# Antibody variants against a Bacillota mRNA interferase

The target is an mRNA interferase from Bacillota, a type of toxin that cleaves RNA. The site under review spans several β-strands, neighboring loops and the N-terminus.

Target sequence: MMIKRGDVYYADLAGVKGSEQGGIRPVVVVQNDKGNRYSKTIIVAPISKKMSKPPIPTHVIFSNSALSYVSMILCEQLRTIDKSRLGQWICTLDKKTMEKIDHAIMVSLSL

Starting antibody Fv: VH: QITLKESGPTLVKPTQTLTLTCTVSGFDLAGYMIHWIRQPPGKALEWLGVIFSEEFKQYNAAFMSRLTITKDNSKNQVVLTMNNMDPVDTATYYCARPKTPSQPPLYWGQGTLVTVSS VL: DIQMTQSPSSLSASVGDRVTITCKASQDIYSTVAWYQQKPGKAPKLLIYDATSRQTGVPDRFSGSGYGTDFTFTISSLQPEDIATYFCQQYRHVLSTFGQGTKLEIK

Predicted structure:
């Protein structure tokens, strides 16, 4: 199965604590495509339903017809997961959204 | 033993709302996605939707204006509600569970035939 | 939507024959195809997933192959109990779709 940066999948994020985003939920692949091709693990950012709370600079708001609700990508909660945690493909994010994710990751990691 | 069973009315009049209940046992419903799939007589299976939680569920775009799926983990129940039924909606309705989120449905209910006619 | 085009729609074969059924996806689904057997009045039974993997308890005479858009399901030696309708399913996308089915009969 080919996994590409910007793909959104359902993933099983079991084994979380506290405010960590867990359970089965959408995630976006943020790892580079060489890593996606050759590694057994991938780096993802979890996706949450947008709530009324103001977003912080590490959050990226987006909508896509494949997701019923306006969604928020939590770039402060990056996680490395085994590829076996991935479920079905939902959509692939556009270039503009991925550019916002790039910036939000830089903010999260002080780069 | 993992089981799923669909229950609800077998006859519905046009324009009425269909409500079907999938009752599960043998696993913790909270940890699993449940699909609804139907099959009109003599025709292909049609995927209706899937639910993991109220936050994470998906509907087939062809039905989403009149379809609602809800999940009550404490009652081991997943409920399908479909408004404005039409004779073309006559089908056997199934609920099903995959083994893992990456795999296709493995455990199916027996199905329930719903006939829509005046 | 990803369409699955299945052929043939019906098939008549003798016990012991090799049976082949095909599905073509309207776009690349890699290996994310499943094959089901459905007998009259029963729910579908999963036989093959991930294009080639047999579900537990499925006899060796059932196999699948393919990658990308073109997929094949094979019964190597048809048995009387294999009379059924067979369906493919793509599950690459969360909006899953099924082939129209192949009704298999014994002549």
């Amino acid at each position: 199965m080919m996994i590409k940066r910007g793909d959104v999948y359902y993933a099983d994020l079991a084994g979380v604590k506290g405010s960590e985003q867990g359970g089965i939920r959408p995630v976006v692949v943020v790892q580079n495509d060489k890593g996606n091709r050759y590694s057994k693990t991938i780096i993802v950012a979890p996706i949450s339903k947008k709530m009324s709370k103001p977003p912080i600079p590490t959050h990226v708001i987006f909508s896509n017809s494949a997701l019923s609700y306006v969604s928020m990508i939590l770039c402060e909660q990056l996680r490395t997961i085994d590829k076996s945690r991935l479920g079905q493909w939902i959509c692939t994010l556009d270039k503009k959204t991925m550019e916002k994710i790039d910036h939000a990751i830089m903010v999260s990691l002080s780069l | 033993q993992i089981t799923l069973k669909e229950s609800g009315p077998t006859l519905v009049k046009p324009t009425q709302t269909l409500t079907l209940t999938c009752t599960v046992s043998g696993f913790d419903l909270a940890g699993y996605m449940i699909h609804w799939i139907r099959q009109p007589p003599g025709k292909a299976l049609e995927w209706l939707g899937v639910i993991f939680s109220e936050e994470f569920k998906q509907y087939n775009a062809a039905f989403m204006s009149r379809l609602t799926i809800t999940k009550d983990n404490s009652k081991n129940q997943v409920v399908l509600t479909m408004n404005n039924m039409d004779p073309v909606d006559t089908a056997t309705y199934y609920c099903a569970r995959p083994k893992t989120p990456s795999q296709p449905p493995l455990y199916w209910g027996q199905g329930t035939l719903v006939t829509v006619s005046s | 939507d990803i369409q699955m085009t299945q052929s043939p729609s019906s098939l008549s074969a003798s016990v012991g024959d090799r049976v082949t059924i095909t599905c073509k996806a309207s776009q690349d689904i890699y290996s994310t195809v499943a094959w089901y057997q459905q007998k009259p009045g029963k729910a579908p039974k999963l036989l093959i997933y991930d294009a080639t993997s047999r579900q537990t308890g499925v006899p060796d005479r059932f196999s699948g192959s393919g990658y990308g858009t073109d997929f094949t399901f094979t019964i190597s030696s048809l048995q009387p109990e294999d009379i059924a309708t067979y369906f493919c399913q793509q599950y690459r996308h969360v909006l899953s779709t099924f082939g129209q089915g192949t009704k298999l009969e014994i002549k």

All structures and binding effects here are computed by a model, not measured. Numbering runs sequentially along each chain. Each design modifies the working design, meaning the best so far.

## CDR-H2 and CDR-L3 along the target's strands

The first design combines heavy-chain F56E and S102Y with light-chain Y91H, and scores far below the start. Heavy-chain Phe56 originally rests on target Tyr10, Arg25 and Pro26. A carboxylate may suit that largely nonpolar surface poorly, but the variant cannot be placed reliably, so the cause is uncertain.

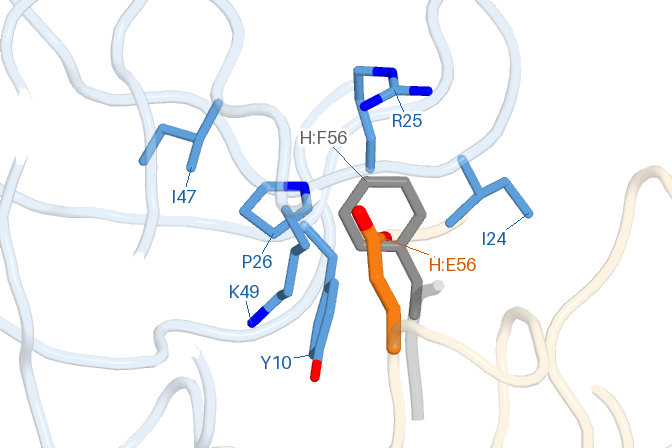
Heavy-chain F56E, with the old side chain gray, the new one orange, and target residues including Tyr10, Arg25 and Pro26 blue. In every panel, a dashed line is a polar contact in that particular model; the text goes by what most predictions agree on, which may be fewer bonds.

With heavy-chain S102T and light-chain R92N, predicted affinity is much lower. Light-chain Arg92 hydrogen-bonds to target Tyr9 and lies against Tyr9 and Trp89. Asparagine may be too short to replace that packing, though the modelled complex is too uncertain to tell.

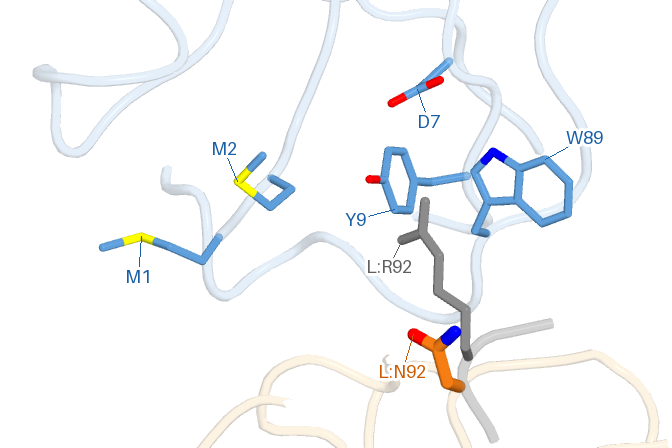
Light-chain R92N beside target Tyr9 and Trp89.

Pairing heavy-chain Q58W with light-chain R92S is expected to reduce affinity sharply. Again, no dependable structure emerges. The swaps remove both that arginine and the glutamine amide that hydrogen-bonds to target Tyr10 and the Ala66 backbone; either loss could matter.

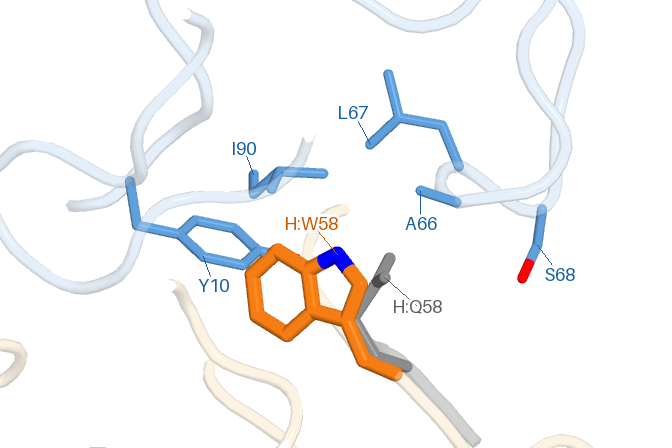
Heavy-chain Q58W, overlaid on the earlier pose, near target Tyr10 and Ala66.

Heavy-chain F52I and F56L score about level with the start, which remains the working design. Ile52 keeps target Ile24 and adds Tyr10, while Leu56 keeps target Arg25 and Pro26 but loses Tyr10, as does heavy-chain Met33. The gains and losses may cancel.

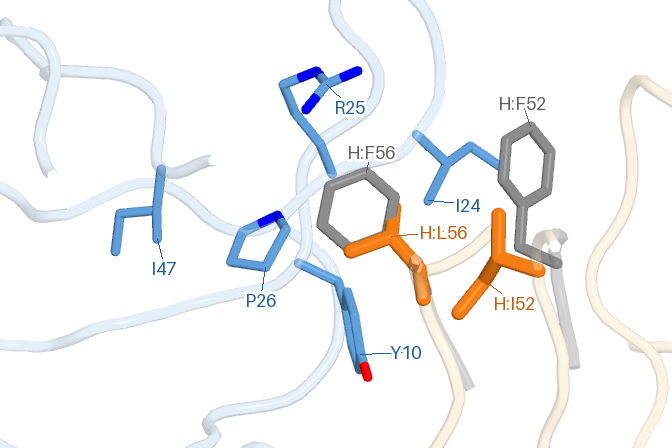
Heavy-chain F56L and F52I with target Tyr10, Ile24, Arg25 and Pro26.

A design carrying heavy-chain Q58Y and P101V plus light-chain R92Y scores above the start and becomes the working design. Heavy-chain Val101 extends proline's contact with target Ile24 to Tyr10, Asp12 and Arg85, while heavy-chain Tyr58 trades glutamine's hydrogen bonds for packing against target Leu67 and Ile90. Light-chain Tyr92 exchanges target Tyr9 for Met1 but retains its packing and backbone bond with Trp89, suggesting that a positive charge is dispensable here. No single swap can be credited.

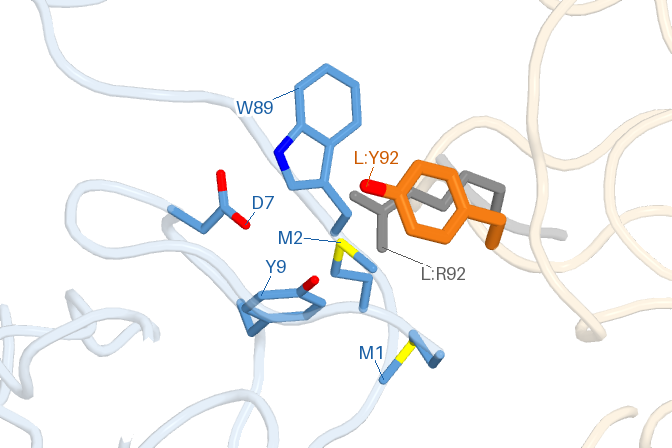
Light-chain R92Y among target Met1, Tyr9 and Trp89.

Heavy-chain F52I and Y58H together are expected to enhance affinity greatly, and both carry forward. His58 restores the hydrogen bonds to target Tyr10 and the Ala66 backbone, plausibly because imidazole, like an amide, can both donate and accept. Heavy-chain Ile52, Phe56 and His58 now all meet Tyr10, and heavy-chain Val101 gains target Gly87 and a backbone bond to Gln88. This appears to outweigh the lost contacts, including those with target Tyr69.

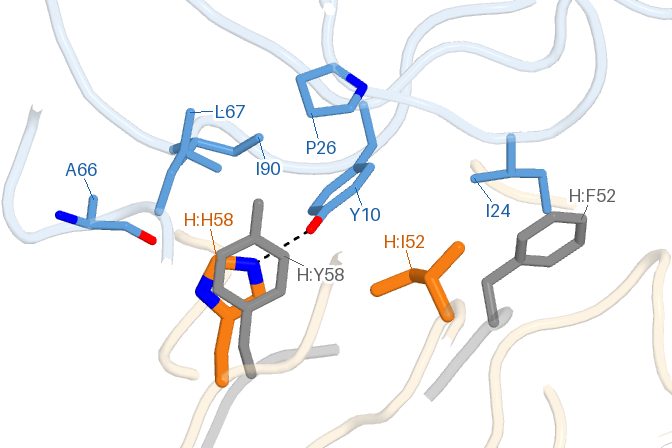
Heavy-chain Y58H and F52I around target Tyr10, Ile24 and Ala66.

## The CDR1 loops and their neighbors

Heavy-chain M33L and E54R with light-chain H93Y score far below the working design. Both heavy-chain positions lose their marginal contacts. Light-chain His93 sits on target Trp89, whereas Tyr93 lies against target Pro55, Ile56 and Pro57. With other contacts to target Lys49, Arg25 and Ile90 also gone, the whole antibody appears to have shifted.

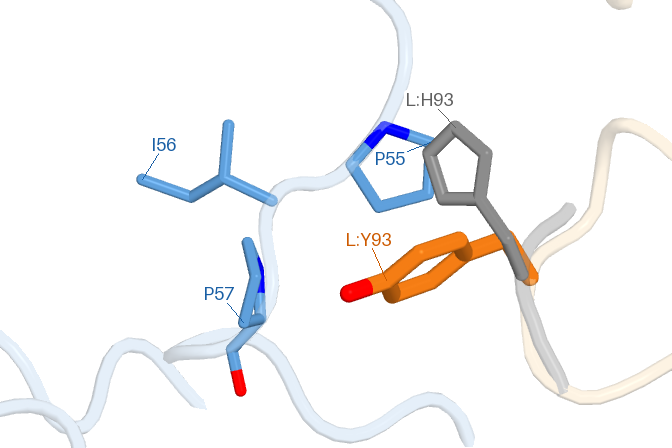
Light-chain H93Y near target Pro55, Ile56 and Pro57, with the old binder overlaid on the new pose.

For heavy-chain F56W with light-chain T32R, predicted affinity is higher, and both swaps join the working design. The larger ring of heavy-chain Trp56 keeps target Tyr10 and Pro26, gives up Arg25, and reaches Ile47, Ser48 and Leu67. Where threonine makes no lasting contact, light-chain Arg32 meets target Met1 and hydrogen-bonds to the Leu86 and Gly87 backbone, a natural partner for its guanidinium group. Either swap, or both, could account for the gain.

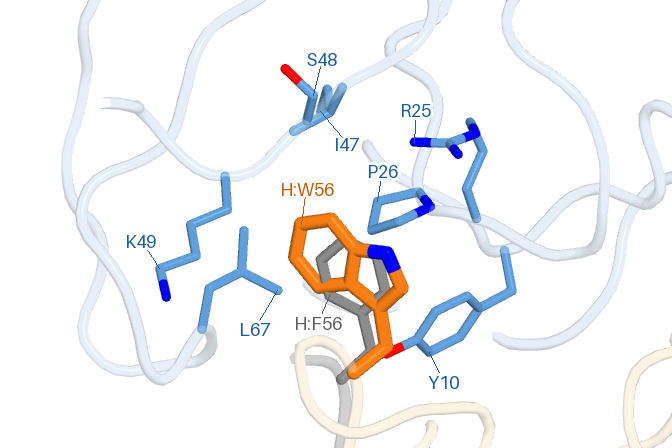
Heavy-chain F56W with target Tyr10, Pro26, Ile47, Ser48 and Leu67.

## Around target Tyr10 and Gln88

Heavy-chain E55V, H58L and Q103H are expected to reduce affinity. Val55 still touches target Lys49, and position 103 still only grazes target Gln88. Leu58 cannot make histidine's hydrogen bonds, and both it and heavy-chain Trp56 lose target Tyr10. That is the likeliest cost, despite a new bond from the heavy-chain Lys57 backbone to target Ser68.

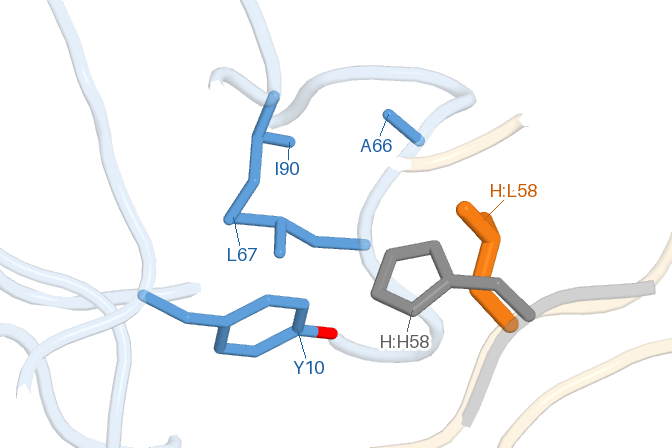
Heavy-chain H58L beside target Tyr10 and Ala66.

The light-chain pair Y91N and V94D scores below the working design. Asn91 gains a hydrogen bond to target Gln88. Asp94 keeps the backbone bond to target Trp89 and contact with Ile90, but loses valine's packing against Tyr10 and Gln88. A charge is probably unwelcome in this sheltered spot.

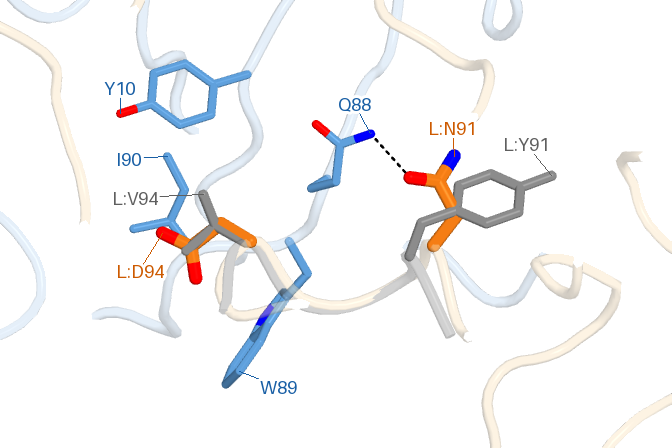
Light-chain V94D and Y91N with target Tyr10, Gln88, Trp89 and Ile90.

After heavy-chain E54I, W56T and H58W, predicted affinity is far lower. Position 54 is peripheral before and after. Thr56 merely brushes target Tyr69, leaving tryptophan's broad patch, while Trp58 touches target Tyr10 and Ile90 without histidine's hydrogen bonds. Bulk at 58 apparently cannot make up for these losses.

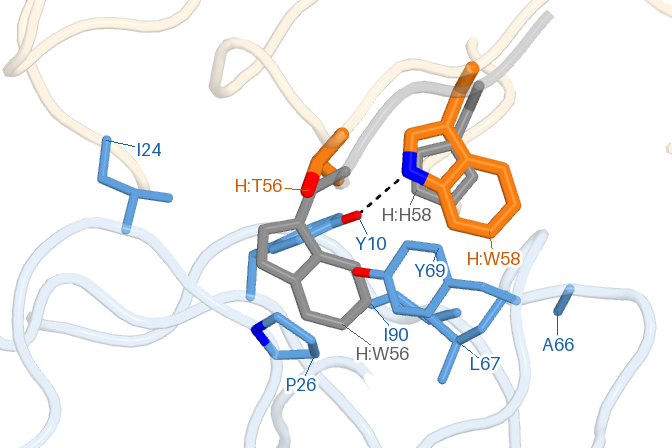
Heavy-chain W56T and H58W near target Tyr10, Pro26, Tyr69 and Ile90.

Combining heavy-chain V101F with light-chain R32Y is expected to reduce affinity. Heavy-chain Phe101 adds target Tyr10, Ala11 and Leu86 but loses the backbone bond to Gln88. Light-chain Tyr32 keeps target Met1 without arginine's bonds to Leu86 and Gly87. These losses may outweigh the extra packing and new CDR-L3 hydrogen bonds to target Tyr9 and Gln88.

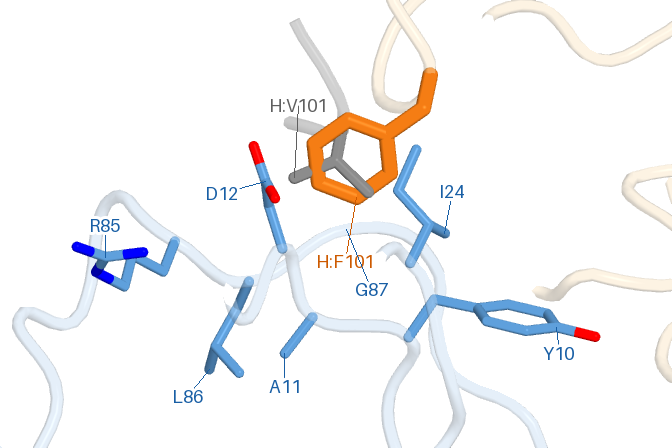
Heavy-chain V101F among target Tyr10, Asp12, Ile24 and Gly87.

## The flanks of the site and the CDR-H2 patch

Heavy-chain Y32F with light-chain Y91V leaves predicted affinity about the same, and neither is kept. The positions only skim target Ile24 and Gln88, respectively, before and after. A backbone bond to Gln88 passes from heavy-chain Val101 to light-chain His93, perhaps an even trade.

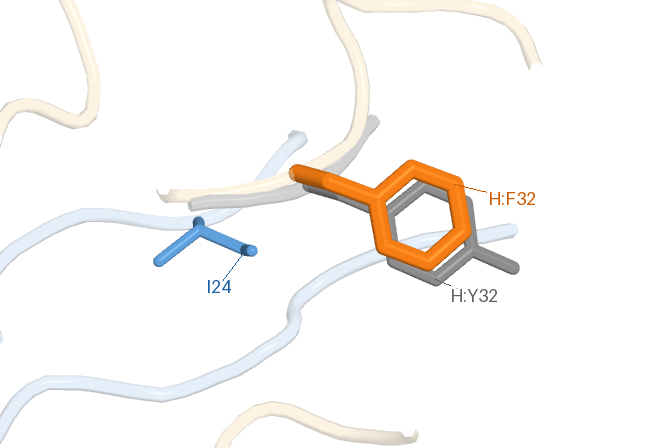
Heavy-chain Y32F beside target Ile24.

The design with heavy-chain W56E and S102I plus light-chain H93F scores far below the working design. Heavy-chain Glu56 hydrogen-bonds to target Tyr10 and Tyr69 but abandons Pro26, Ile47, Ser48 and Leu67. Heavy-chain Ile102 settles against target Leu86 and Gly87, and light-chain Phe93 retains target Trp89, so lost nonpolar coverage at 56 is a plausible cause.

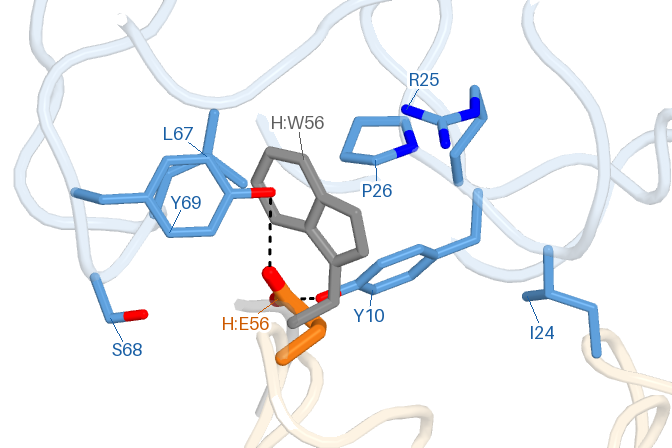
Heavy-chain W56E with target Tyr10, Pro26, Leu67 and Tyr69.

Heavy-chain G31D and L106S make no appreciable difference to predicted affinity and are not retained. Position 31 stays at the fringe of target Ile24, and 106 has no persistent contact with either side chain.

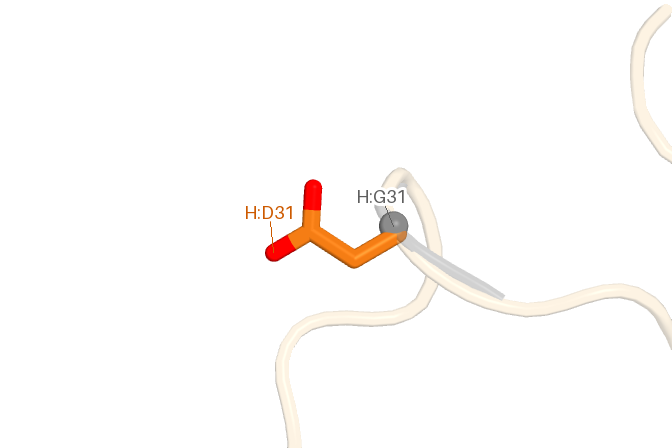
Heavy-chain G31D, with no target residue near enough to draw.

Heavy-chain I52V and Q103L score on a par with the working design, which stays unchanged. Valine preserves isoleucine's contacts with target Tyr10 and Ile24, and position 103 still scarcely reaches target Gln88.

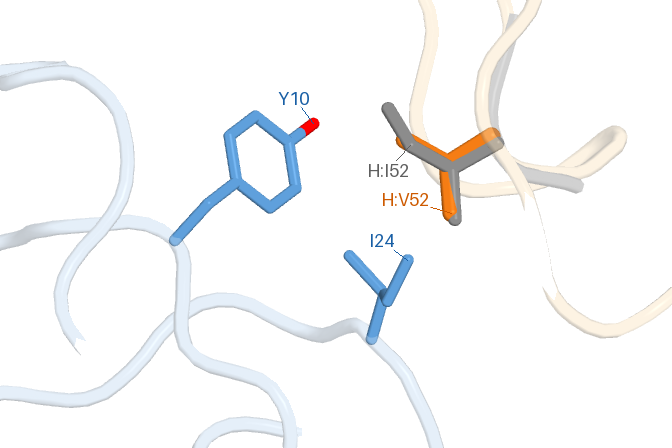
Heavy-chain I52V against target Tyr10 and Ile24.

## The whole interface

The best design carries heavy-chain F52I, F56W, Q58H and P101V with light-chain T32R and R92Y. Its predicted affinity is far higher than the start's, and its interface is modelled with confidence.

Best design: VH: QITLKESGPTLVKPTQTLTLTCTVSGFDLAGYMIHWIRQPPGKALEWLGVIISEEWKHYNAAFMSRLTITKDNSKNQVVLTMNNMDPVDTATYYCARPKTVSQPPLYWGQGTLVTVSS VL: DIQMTQSPSSLSASVGDRVTITCKASQDIYSRVAWYQQKPGKAPKLLIYDATSRQTGVPDRFSGSGYGTDFTFTISSLQPEDIATYFCQQYYHVLSTFGQGTKLEIK

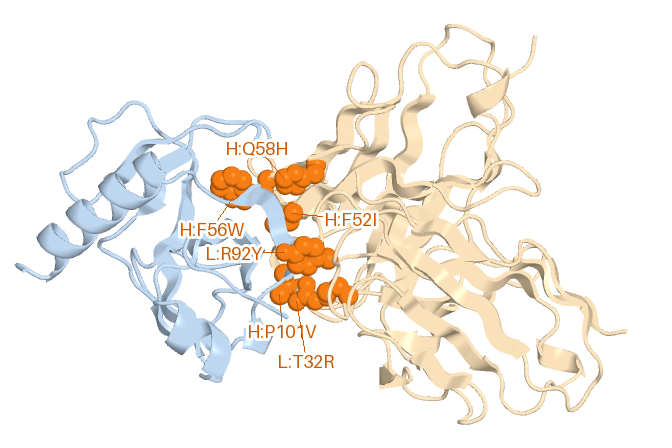
The final complex, with the target pale blue, the binder pale orange, and side chains that differ from the start as orange spheres.

The predictions favor a binder that surrounds target Tyr10 and hydrogen-bonds along target Leu86 to Trp89. Because the swaps come in groups, individual preferences are inferences. In the heavy chain, they point to a branched hydrophobe at 52, a broad aromatic at 56, a compact donor and acceptor such as histidine at 58, and valine at 101. In the light chain, they favor arginine at 32 to reach the target backbone, tyrosine at 92 and histidine at 93 against target Trp89, and a small hydrophobe at 94. Light-chain Tyr30, never varied, covers the target's N-terminus.

The predictions disfavor acidic or small polar residues at heavy-chain 56, leucine or tryptophan at heavy-chain 58, short polar residues at light-chain 92, and aspartate at light-chain 94. They show little to gain from the swaps tried at heavy-chain 31, 32, 103 and 106.